Shaping a nanobody against Peptidase M20

An arginine ringed by acidic side chains from the binder was the most distinctive residue of this site on Peptidase M20 from Flavobacteriales. It sat on a largely helical surface that mixed charged and hydrophobic patches, and the binder was a nanobody of 123 residues. Every structure and binding outcome described here was predicted by computer, and none was measured.

Target sequence: MEIPDKLKFEYLLSLDNHIETKGIDNRKETMKKIFEITKKIADLGFGEKDIHGITTDEEVYIKYEKWRKANNV

Starting nanobody: QVQLQESGGGLVQPGGSLRLSCAASGDTFNIDIMGWYRQAPGHQRELVAVKDDEDAELYTESVKGRFTISRDNARKMVYLQMNSLKPEDTAVYYCNALTYVRLGGYRFFYLYWGQGTQVTVSS

Residues were numbered sequentially along each chain, without an antibody numbering scheme. Each step made replacements in the working design, the best nanobody so far, and was compared with it.

Step 1. Changing Asp52 to Leu and Asp53 to Gly in the binder's CDR2 loop put the design far behind in the prediction. Both aspartates had formed salt bridges with the target's Arg27, while Asp52 had also hydrogen-bonded to His18 and Asp53 had paired with Lys22. The variant could not be docked with confidence. Removing negative charge from this basic patch was a likely cause, though the two replacements could not be judged separately.

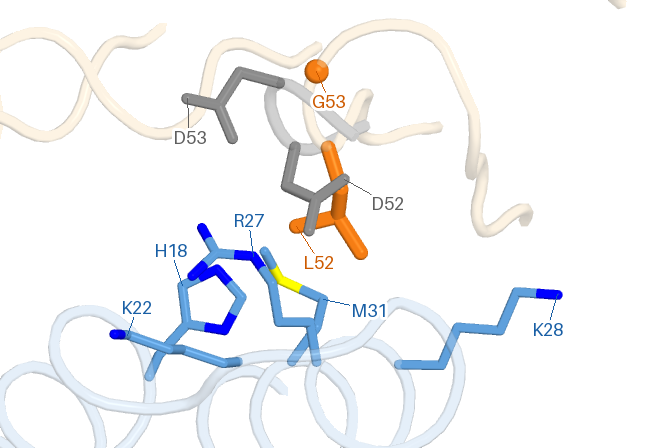
Asp52 to Leu and Asp53 to Gly near the target's His18, Lys22 and Arg27, with old side chains in gray, new ones in orange and target residues in blue. Only one of the repeated predictions is pictured each time, with dashes for its possible hydrogen bonds; the description keeps to bonds found in a majority of the models.

Step 2. Ala56 to Gly, also in CDR2, came out behind. Alanine had rested against the target's Arg27, Lys28 and Met31, whereas glycine only grazed the last two, and the binder's nearby Leu58 lost some packing. Even a methyl group seemed useful here, as filler or as a restraint on the loop.

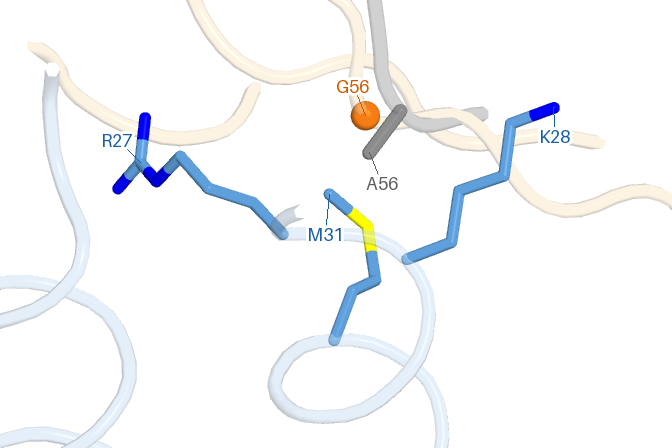
Ala56 to Gly beside the target's Arg27, Lys28 and Met31.

Step 3. With Leu111 to His in CDR3, the prediction came out ahead. Leucine had merely brushed the target's Tyr11, Ile51, His52 and Thr55, but histidine made a hydrogen bond to Tyr11. A polar ring probably made better use of that tyrosine than a loosely fitting hydrocarbon did. His111 entered the working design.

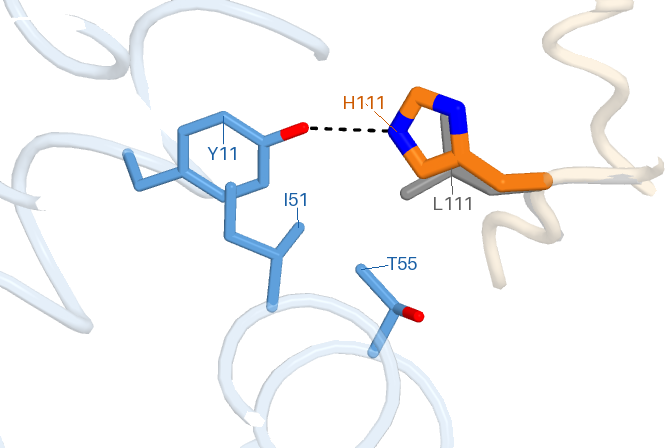
Leu111 to His with the target's Tyr11, Ile51 and Thr55.

Step 4. Glu54 to Tyr in CDR2, together with Phe109 to Asn in CDR3, fell far behind. The glutamate's salt bridge to the target's Arg27 gave way to simple contact with Gly23. Phe109 had lain against the target's Leu15 and Asp16; asparagine kept Leu15 and added hydrogen bonds to Thr55 and Tyr61. Those bonds apparently could not make up for the lost charge, the lost ring, or both.

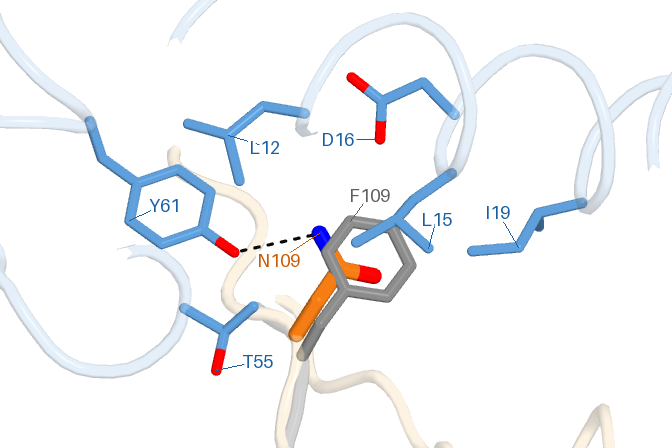
Phe109 to Asn among the target's Leu15, Asp16, Ile19, Thr55 and Tyr61.

Step 5. Pairing Asp53 to Pro in CDR2 with Leu98 to Gly in CDR3 left the design far behind. Proline hardly reached the target's Arg27 and replaced neither of the aspartate's salt bridges, while glycine gave up the leucine's contact with the target's Leu15. Either loss could have mattered, as could the altered backbone flexibility.

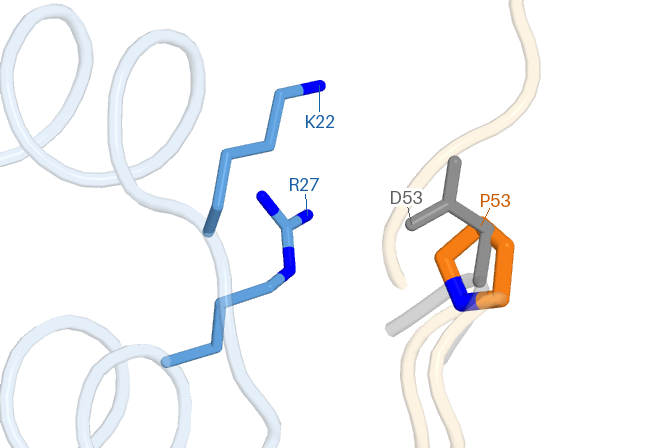
Asp53 to Pro near the target's Lys22 and Arg27.

Step 6. Gly104 to Arg and Phe109 to Tyr, both in CDR3, came out ahead together. Where glycine had made no lasting contact, arginine formed a salt bridge with the target's Glu58. Tyr109 kept the ring against the target's Leu15, added packing on Ile19 and Thr55, and hydrogen-bonded to Asp16 and, through its backbone, to Thr55. Both replacements were plausible contributors, and both were carried forward.

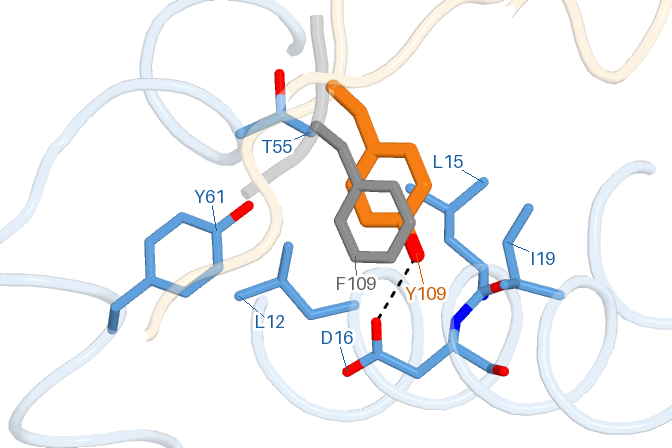
Phe109 to Tyr with the target's Leu15, Asp16, Ile19, Thr55 and Tyr61.

Step 7. Tyr100 to Trp in CDR3 came out about level. Either ring lay against the target's Ile19, and the larger one found no further partner. The working design kept its tyrosine.

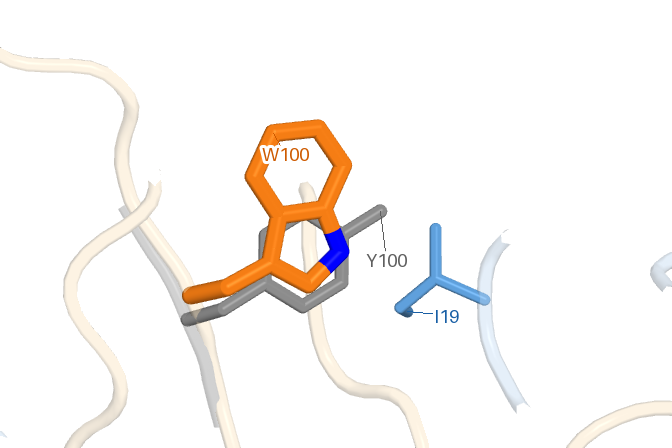
Tyr100 to Trp beside the target's Ile19.

Step 8. The prediction hardly moved for Leu58 to Tyr in CDR2. Leucine had covered the target's Lys28, Met31 and Lys32, while tyrosine lay on Lys32 and Phe35. This looked like an even exchange of nonpolar contact, and Leu58 stayed.

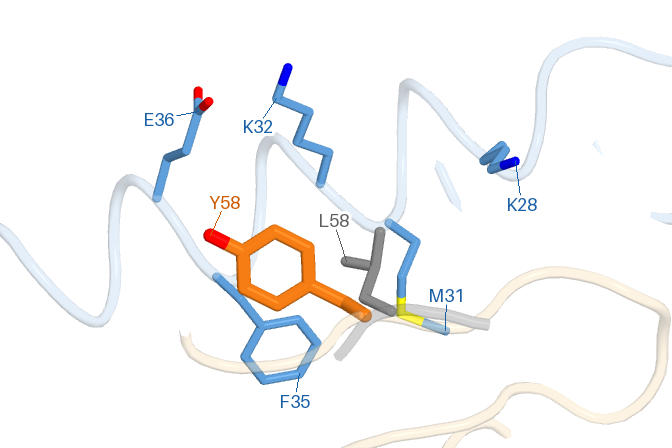
Leu58 to Tyr near the target's Lys28, Met31, Lys32 and Phe35.

Step 9. Tyr109 to Glu in CDR3 finished far behind. Glutamate still held the target's Thr55, but lost the ring's packing on Leu15 and Ile19 and the hydrogen bonds to Asp16. The binder's contacts with the target's His18 also thinned. A negative charge probably suited neither the hydrophobic surface nor the neighboring aspartate.

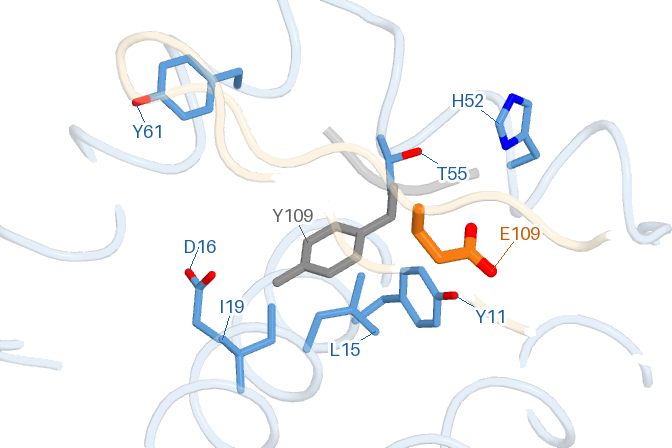
Tyr109 to Glu among the target's Leu15, Asp16, Ile19, His52 and Thr55.

Step 10. Glu57 to Met in CDR2 landed level with the working design and was not kept. Both side chains only skimmed the target's Lys28 and Met31, so extra hydrophobicity seemed to have little to act on.

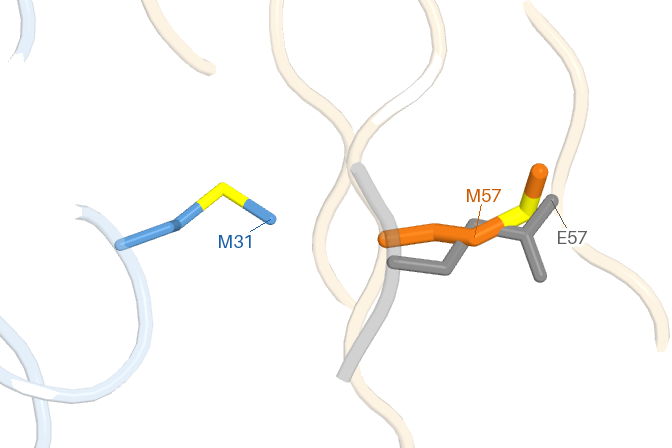
Glu57 to Met near the target's Met31.

Step 11. Combining Thr99 to Gly with Tyr109 to Phe in CDR3 made no real difference to the prediction. Position 99 had no stable hold on the target in either form. Phenylalanine lost the hydrogen bonds to the target's Asp16 but preserved the packing on Leu15, Ile19 and Thr55 and the backbone bonds to Thr55. This suggested that the ring mattered more than its hydroxyl, and that Arg104 might have supplied much of the gain in step 6. The working design was unchanged.

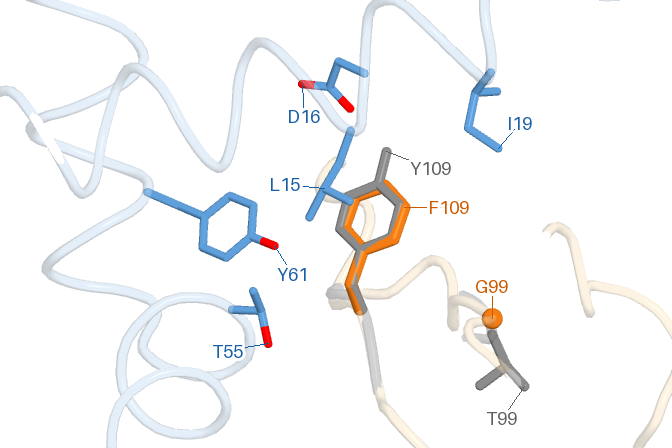
Tyr109 to Phe and Thr99 to Gly, with the target's Leu15, Asp16, Ile19 and Thr55.

Step 12. Tyr100 to Phe plus Tyr110 to Pro, both in CDR3, came out far behind. Phe100 still met the target's Ile19, but Pro110 abandoned the tyrosine's packing on His52 and Thr56 and scarcely touched Thr55. Proline, which also restricts the backbone, was the likelier cause, although it was never tried alone.

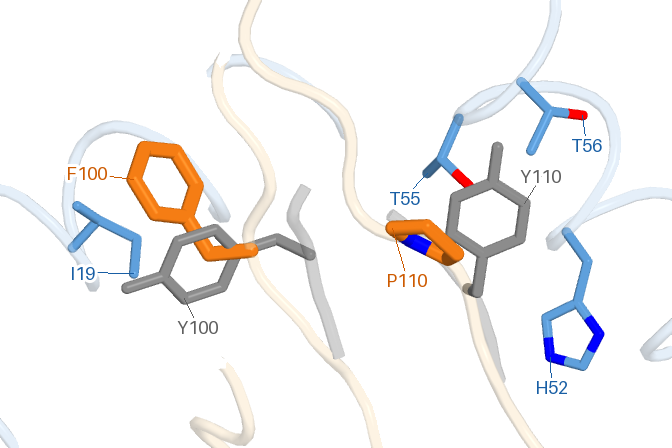
Tyr110 to Pro and Tyr100 to Phe, with the target's Ile19, His52, Thr55 and Thr56.

Step 13. Asp32 to Asn in CDR1 ended about even and was set aside. Asparagine stayed against the target's Ile19 while dropping the hydrogen bond to His18 and the salt bridge to Arg27. This particular charge appeared dispensable, perhaps because the acidic residues of CDR2 still served Arg27.

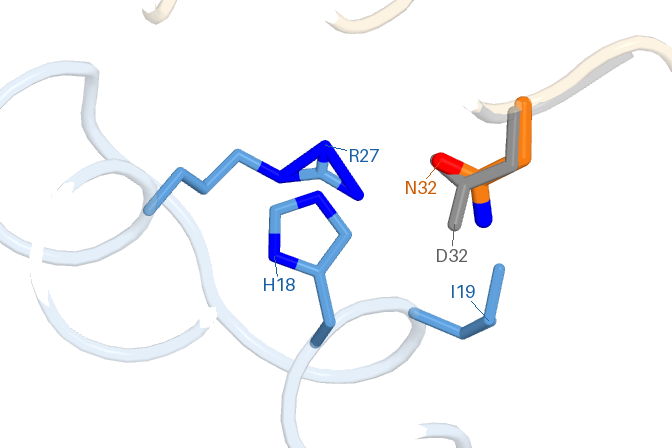
Asp32 to Asn beside the target's His18, Ile19 and Arg27.

Step 14. After Tyr109 to Val in CDR3, the design trailed far behind. Valine touched the target's Leu15 and Thr55 but no longer reached Ile19 or bonded to Asp16. Hydrophobicity alone seemed insufficient without the length and flat face of a ring.

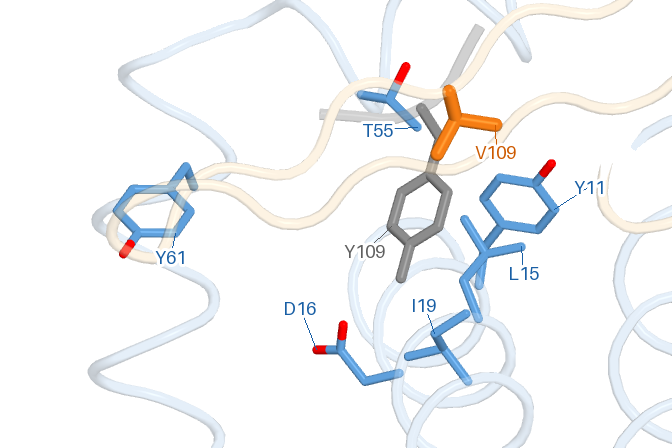
Tyr109 to Val among the target's Leu15, Asp16, Ile19 and Thr55.

Step 15. Ile33 to Tyr in CDR1 came out neither ahead nor behind. Isoleucine had packed against the target's His18, Met31 and Phe35, whereas tyrosine kept Phe35 and traded the others for Ile34. The contact shifted with no evident benefit, and Ile33 remained.

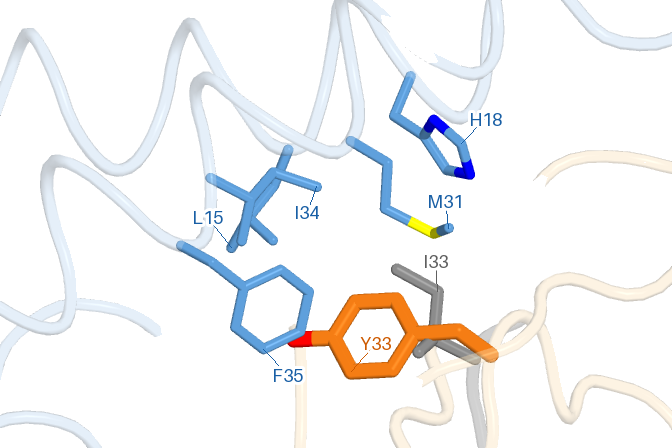
Ile33 to Tyr with the target's His18, Met31, Ile34 and Phe35.

Step 16. Asp32 to Phe in CDR1 moved ahead in the prediction. The aspartate's hydrogen bond to the target's His18 and salt bridge to Arg27 disappeared, and the ring packed against both His18 and Ile19. The binder's Glu54 also took over from Asp53 in pairing with the target's Lys22. Since removing the charge with asparagine had made no difference, the added packing was the likely advantage. Phe32 joined the working design.

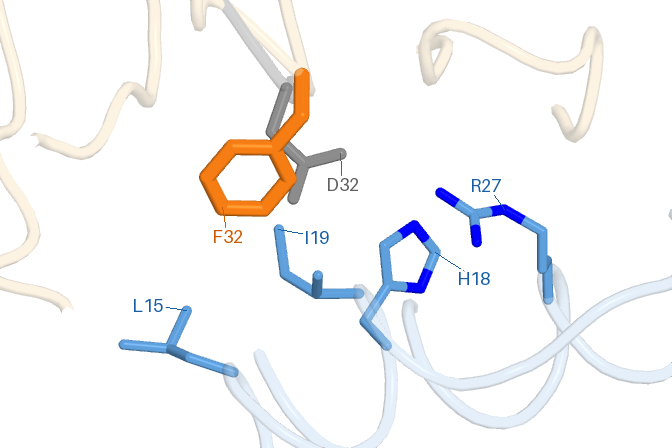
Asp32 to Phe beside the target's Leu15, His18, Ile19 and Arg27.

Step 17. Tyr109 to Leu with Tyr110 to Ala in CDR3 came out far behind. Leucine retained contact with the target's Leu15 and Thr55 but lost Ile19 and the hydrogen bonds to Asp16 and Thr55. Alanine let go of Thr56 and only brushed His52, and the binder's Arg104 parted from the target's Glu58. Removing adjacent rings probably loosened the loop, though their separate shares were unknown.

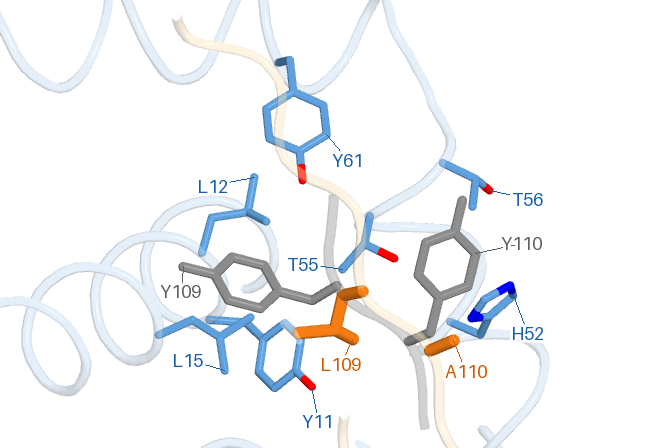
Tyr109 to Leu and Tyr110 to Ala, with the target's Leu15, His52, Thr55 and Thr56.

The best design overall was the one from step 16, carrying Asp32 to Phe, Gly104 to Arg, Phe109 to Tyr and Leu111 to His. It came out far ahead of the starting nanobody in the prediction, with a confidently modelled interface.

Final nanobody: QVQLQESGGGLVQPGGSLRLSCAASGDTFNIFIMGWYRQAPGHQRELVAVKDDEDAELYTESVKGRFTISRDNARKMVYLQMNSLKPEDTAVYYCNALTYVRLRGYRFYYHYWGQGTQVTVSS

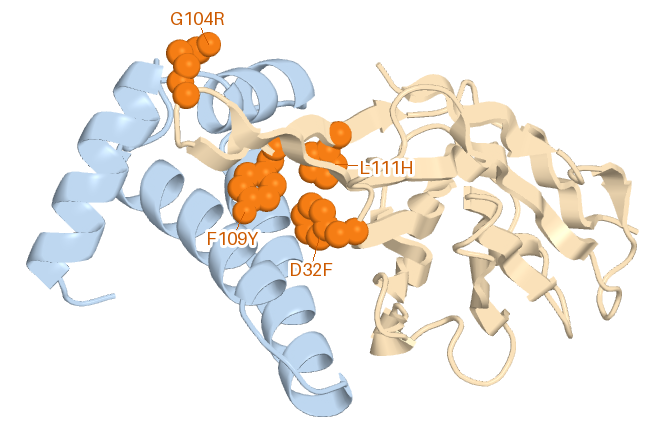
The whole final complex, with the target in pale blue, the binder in pale orange and the side chains that differ from the start as orange spheres.

The predictions favored a binder that covered the target's Leu15, His18 and Ile19 with aromatic rings. The clearest need was tyrosine or phenylalanine at binder position 109, spanning the target's Leu15, Ile19 and Thr55. Phenylalanine at 32 was preferred to aspartate, and the binder's Tyr110 appeared worth keeping against the target's His52 and Thr56.

Around those rings, the favored design matched the target's polar groups. Acidic residues at binder positions 52 to 54 faced the target's Lys22 and Arg27, arginines at 104 and 107 faced its Glu58, Asp16 and Glu20, and histidine at 111 bonded to its Tyr11. The binder's Ile33, Tyr37, Leu47, Val50 and Leu58 covered the patch around the target's Met31 and Phe35. Larger rings at binder positions 33, 58 and 100, or methionine at 57, brought no predicted gain.

The predictions argued against a non-aromatic residue at binder position 109 and against glycine at 56. Removing the acids at 52 to 54 or the ring at 110 also looked unfavorable, though that evidence came only from paired replacements.